# Mutating a minibinder against a cyanobacterial protein

The starting design was a 78-residue minibinder with no reliably predicted way of sitting on its target, a putative restriction endonuclease domain-containing protein from Cyanophyceae.

The target, possibly one domain of that protein: MAFWGCHVLKCKVLLRDSTFLIFKVLEREIERLQLDWQVMPATVGIRTDKAKSRIPNLMILTAEQCQEIRNMTTAVIEFPPLLVVEIVSPGNADDDYRYKRSEYAVRGIPEYWIIDPMSLKISVLTLISGFYELAEFNQEDRIISVTFPDLKLTPQMVFE

The starting design: DPEEEELNSFLEDLIDDGAKSVEEVLERLREKVDDVEVLVSFREGNIKRAFALINDKFKLYLVYDADDKDWEMMFFER

Nobody measured binding; every structure and outcome here came from computational prediction. Each mutant was made from the best design so far, called the parent, and compared with it. Residues belong to the binder unless marked as the target's.

1. The first mutant combined D67G in a loop with F76Y on strand 4; neither old residue had dependable contacts. Predicted binding was about the same, and the parent stayed. Y76 lay against target F23, K24 and E27, hydrogen-bonding to the last, while G67 found no regular partner.

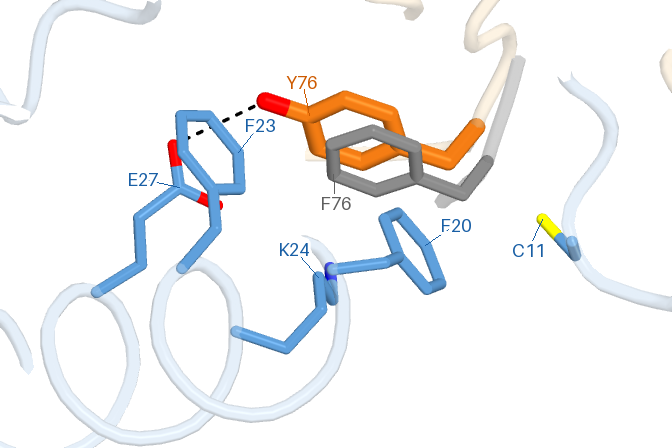
F76Y near target F20, F23, K24 and E27, with the old side chain gray, the new one orange and target residues blue. The close-ups each come from a single predicted structure, whose polar contacts are dashed; the text goes by what most predictions agree on, which may be fewer bonds.

2. Next came I15L and D16N on helix 1, with F76S, again at positions without established contacts. This was a poorer predicted binder and was dropped. It had no settled placement either, so contacts could not explain the loss.

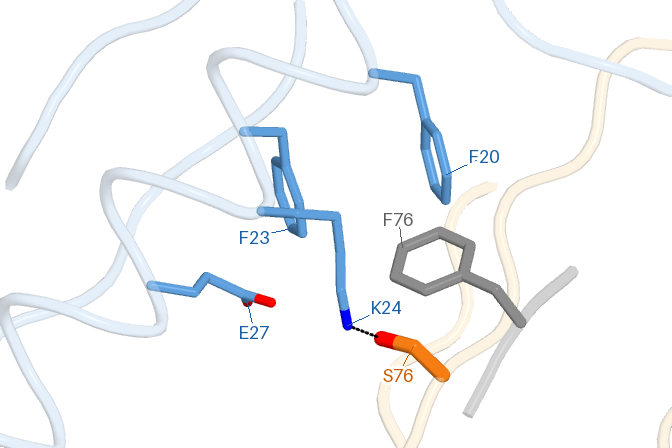
F76S beside target F20, F23, K24 and E27.

3. E4Q, E12I and D16E changed three helix 1 acids with no known partners. The prediction hardly moved, and the parent remained. The binder's position was still uncertain.

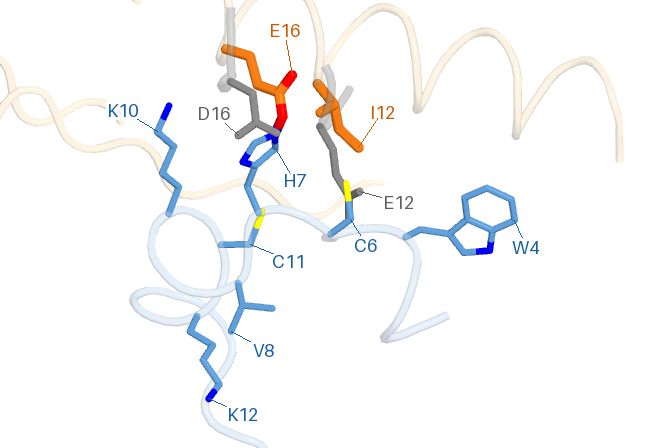
D16E and E12I near target H7, V8, K10 and K12.

4. D17G on helix 1 and V40A on strand 1 shortened two side chains of the still unplaced binder. The result was a far better predicted binder, and it became the parent. A40 grazed target M40, T43, V44 and I69, while G17 made no lasting contact. The smaller alanine may have let strand 1 approach the target, though neither mutation was tested alone.

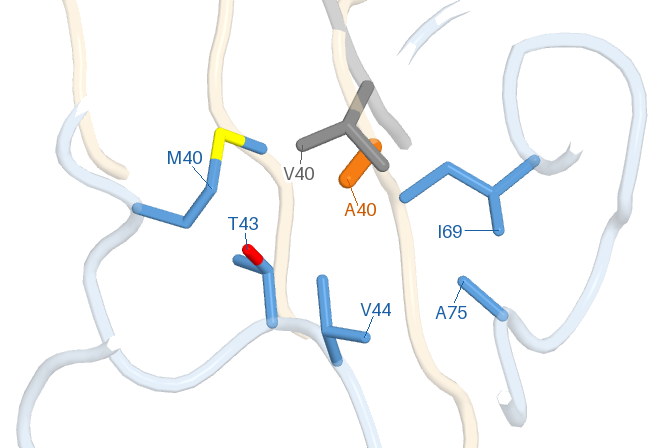
V40A among target M40, T43, V44, I69 and A75.

5. D13N changed a helix residue without steady contacts, and F42A removed a strand 1 ring lying against target T43, V44, G45, I55 and T74 through V76. Predicted binding held roughly level, and neither was kept. A42 retained only target T43 and T74, but binder E44 reached target I55, and binder S41 traded its hydrogen bonds for a backbone pairing with target T74. These adjustments may have compensated for the ring.

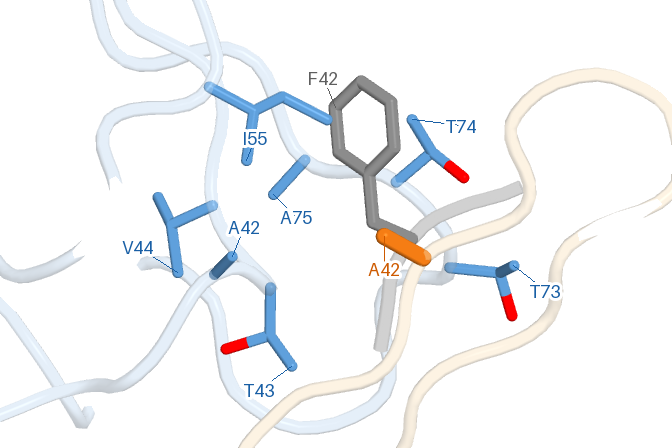
F42A facing target T43, V44, I55 and T74.

6. N8Q altered another helix residue lacking a partner, while L39M replaced a strand 1 leucine that brushed target Q38, M40, I69 and R70. The mutant was a comparable predicted binder, so the parent stood. M39 rested on target Q38, and binder Q8 stayed free. Methionine, also nonpolar, apparently substituted adequately.

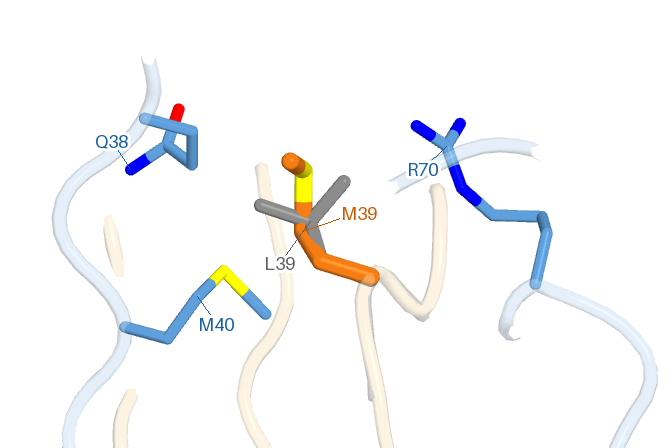
L39M near target Q38, M40 and R70.

7. F51L and F76Y changed two phenylalanines. On strand 2, F51 had covered target F23, M40 and P41; binder F76 had met target F20, F23 and K24. A far poorer predicted binder resulted, and it was discarded. L51 no longer reached target F23. Y76 lost target F20 while hydrogen-bonding to target E27, and binder Y61 and E77 lost hydrogen bonds. Weaker aromatic packing was a plausible cause, through either mutation.

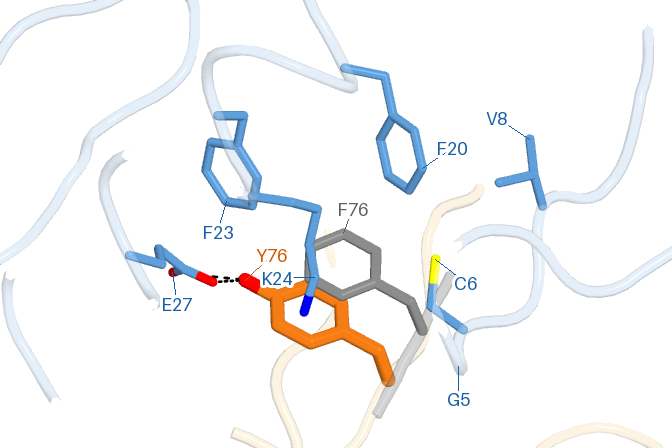
F76Y among target C6, F20, F23, K24 and E27.

8. V38W, R43S and F76D came together. V38 had skimmed target R70, the backbone of R43 had bonded to target T74, and F76 had occupied its aromatic patch. This was a much poorer predicted binder than the parent, which stayed. The binder shifted: W38 still only skimmed target R70, S43 lost the bond, and D76 formed a salt bridge with target K24. That charge pair probably could not replace the ring's packing, though the other mutations may have contributed.

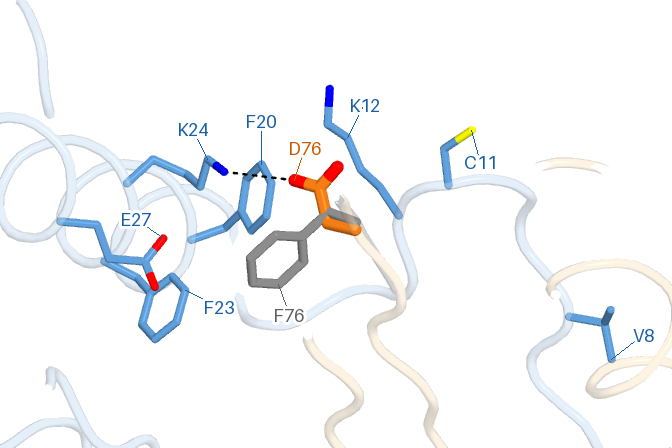
F76D near target F20, F23, K24 and E27.

9. E12D shortened an acid with no consistent contact, and V38Q replaced the valine at the edge of target R70. Little changed in predicted binding, and both were left behind. D12 remained unengaged and Q38 only brushed target R70 and M72, suggesting that both positions were peripheral.

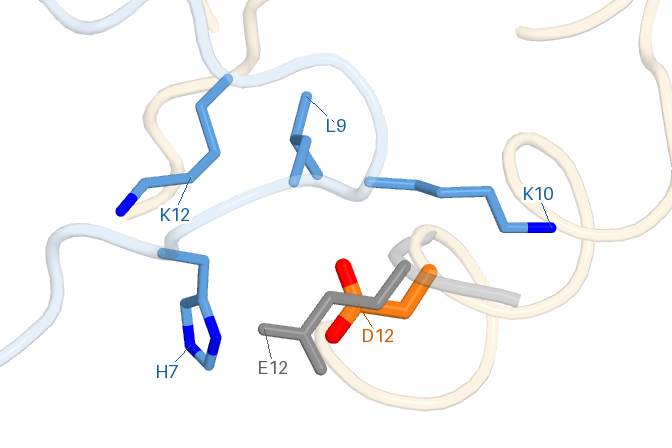
E12D near target H7, L9, K10 and K12.

10. S41N replaced a serine hydrogen-bonded to the backbone of target M72, T73 and A75, and R49Q replaced a strand 2 arginine resting on target A42. The pair made a far poorer predicted binder and was dropped. N41 kept only its backbone pairing with target A75, Q49 bonded to the backbone of target A42, and binder F42 lost target G45. Asparagine may have crowded the target loop, or arginine's long side chain may have been needed.

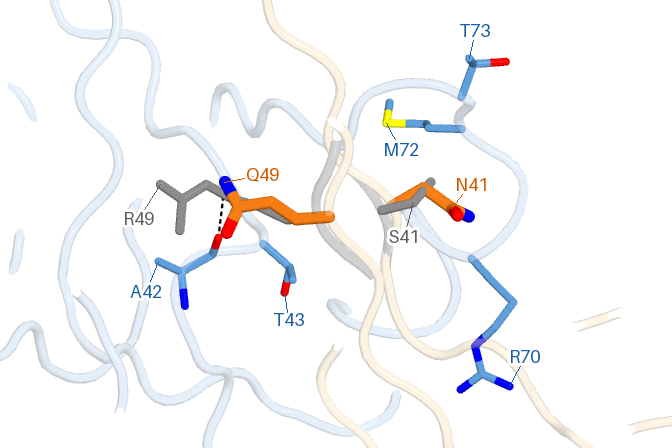
S41N and R49Q beside target A42, T43, M72 and T73.

11. N8D and L39E put acids at the unengaged helix position and at the leucine bordering target Q38, M40, I69 and R70. The mutant, a far poorer predicted binder, was set aside. It had no dependable placement. Since glutamine and methionine had been tolerated at these sites, added negative charge was a likely cause, perhaps beside the target's nonpolar M40.

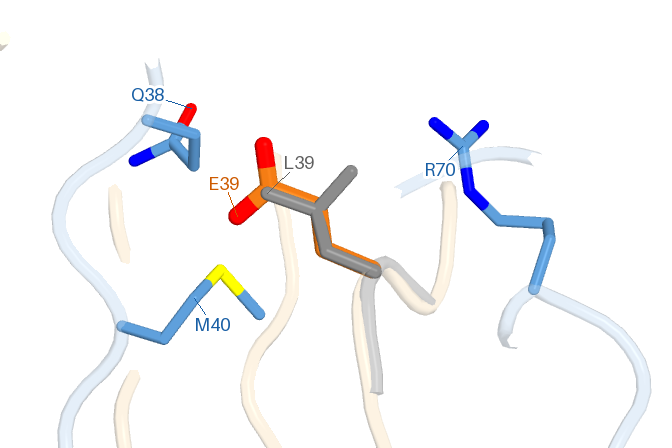
L39E, overlaid on the parent's pose, near target Q38, M40 and R70.

12. F51E and F75K exchanged rings for charges. F51 had contacted target F23, M40 and P41, whereas binder F75 had no stable partner. Predicted binding was far poorer, and the parent was retained. No reliable arrangement emerged. Burying glutamate against a nonpolar patch would be costly, although its effect could not be separated from the lysine's.

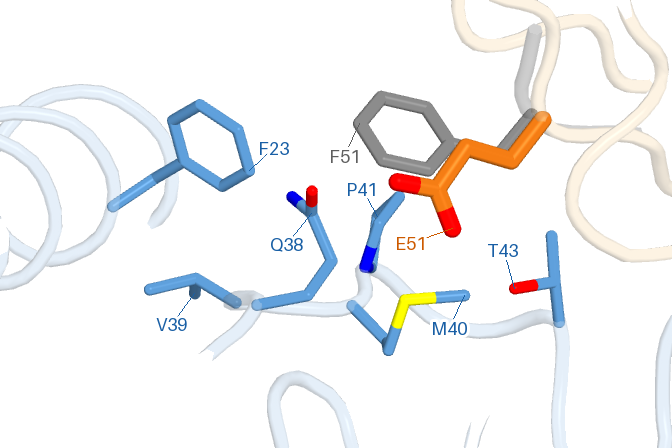
F51E, placed on the parent's pose, facing target F23, M40 and P41.

13. D16N changed a helix residue without regular contacts, S41A removed the hydroxyl bonded to target M72 and T73, and R43Q changed the residue whose backbone bonded to target T74. Together they gave a better predicted binder, the new parent. A41 and Q43 kept the backbone bonds to target A75 and T74. N16 grazed target L9, and binder F75 gained target H7. The serine's side-chain bonds thus seemed dispensable, but the gain could not be assigned to one mutation.

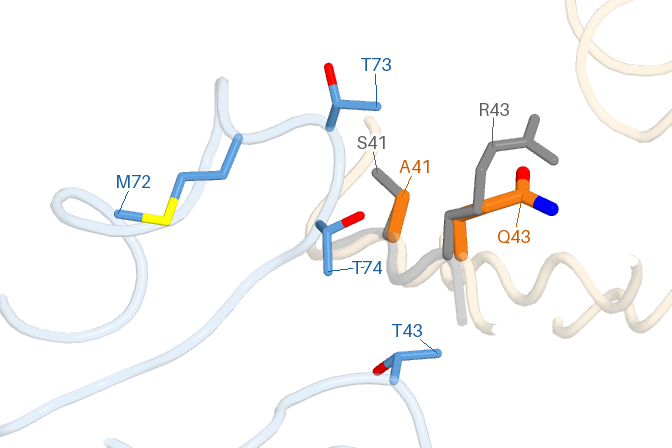
S41A and R43Q alongside target T43, M72, T73 and T74.

14. E12F replaced an acid now lightly touching target L9, and F76H replaced the ring against target C6, F20, F23 and K24. This far poorer predicted binder was not kept. Its placement became uncertain. Histidine may have been too polar for that patch, consistent with the mutants carrying tyrosine or aspartate there after the binder had settled, though E12F could also have mattered.

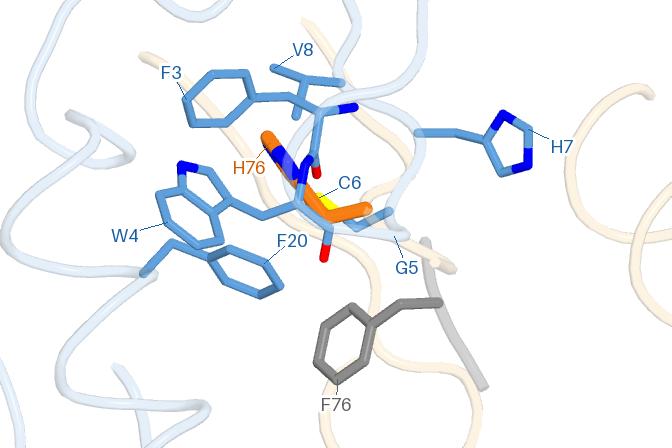
F76H, overlaid on the parent's pose, near target C6, V8 and F20.

15. F42L and F51L substituted leucine for the ring spanning target T43 through G45, I55, T74 and A75, and for the ring on target F23, M40 and P41. The parent stayed, as the mutant was a far poorer predicted binder. No trustworthy contacts remained. Suspicion fell more on F51L, since position 42 had tolerated alanine and every mutant lacking F51 had fared badly.

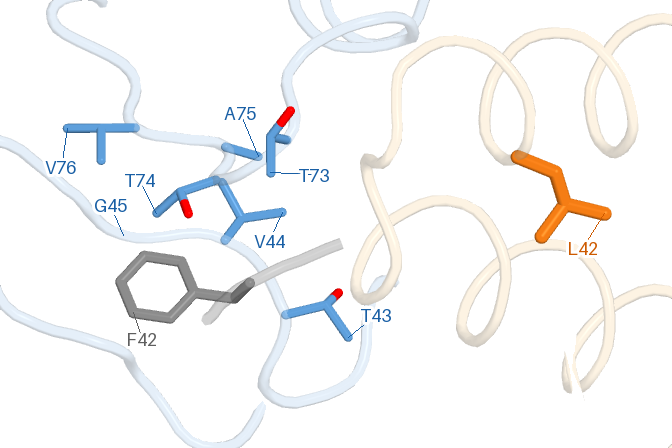
F42L, placed on the parent's pose, beside target T43, V44, T74 and A75.

16. K59F and Y61W lay on strand 3. K59 had formed a salt bridge with target E27; binder Y61 had touched target P41 and T43 and bonded to the backbone of target A42. The mutant was a better predicted binder and became the parent. F59 packed against target F23 and Q38, while W61 kept target P41 and the hydrogen bond. Binder R49 also bonded to the backbone of target A42. Extra aromatic packing may have outweighed the lost salt bridge, though neither mutation was isolated.

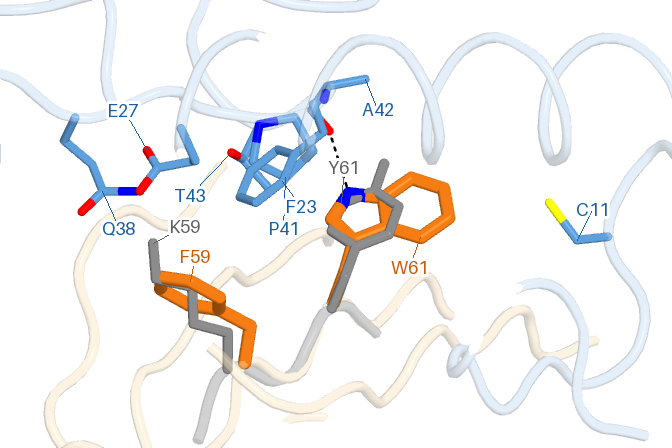
Y61W and K59F among target F23, E27, Q38, P41 and A42.

17. N8Y replaced an asparagine now packed against and hydrogen-bonded to target H7, and N16E replaced one grazing target L9. Predicted binding was essentially unchanged, and the parent stood. Y8 kept the packing without the bond, and E16 still grazed target L9. Binder E5 gained a hydrogen bond to target H7, perhaps making up the difference.

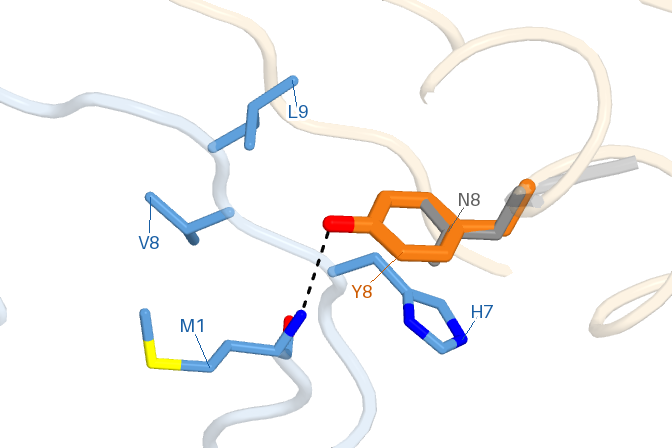
N8Y near target M1, H7, V8 and L9.

The best design was mutant 16, carrying D16N, D17G, V40A, S41A, R43Q, K59F and Y61W. It was a far better predicted binder than the start, with a confidently modelled interface.

Its sequence: DPEEEELNSFLEDLINGGAKSVEEVLERLREKVDDVEVLAAFQEGNIKRAFALINDKFFLWLVYDADDKDWEMMFFER

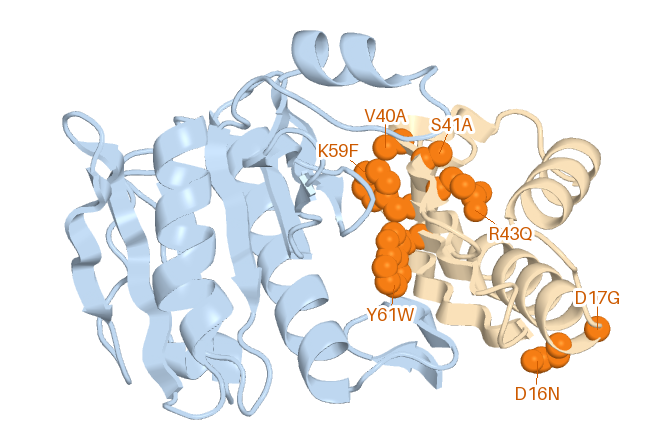
The whole final complex, with the target pale blue, the binder pale orange and side chains that differ from the start as orange spheres.

What did this target want? The predictions favored phenylalanines at binder positions 51, 59 and 76, gathered around target F23. Beside them, they favored an aromatic hydrogen-bond donor at 61 and the retained arginine at 49, both reaching the backbone of target A42. Strand 1 did best with small residues at 40 and 41, with the backbones of 41 and 43 bonding to target A75 and T74. Binder F42 packed broadly there, although alanine was tolerated. On strand 4, M73 and F75 paired backbone to backbone with target L9 and H7, and the helix residues E4 and N8 also held that histidine.

The predictions disfavored mutants with polar or charged replacements at 76, loss of the ring at 51, acids at 8 and 39 together, or S41N with R49Q. Because mutations always came in groups, each single-position preference remained an inference.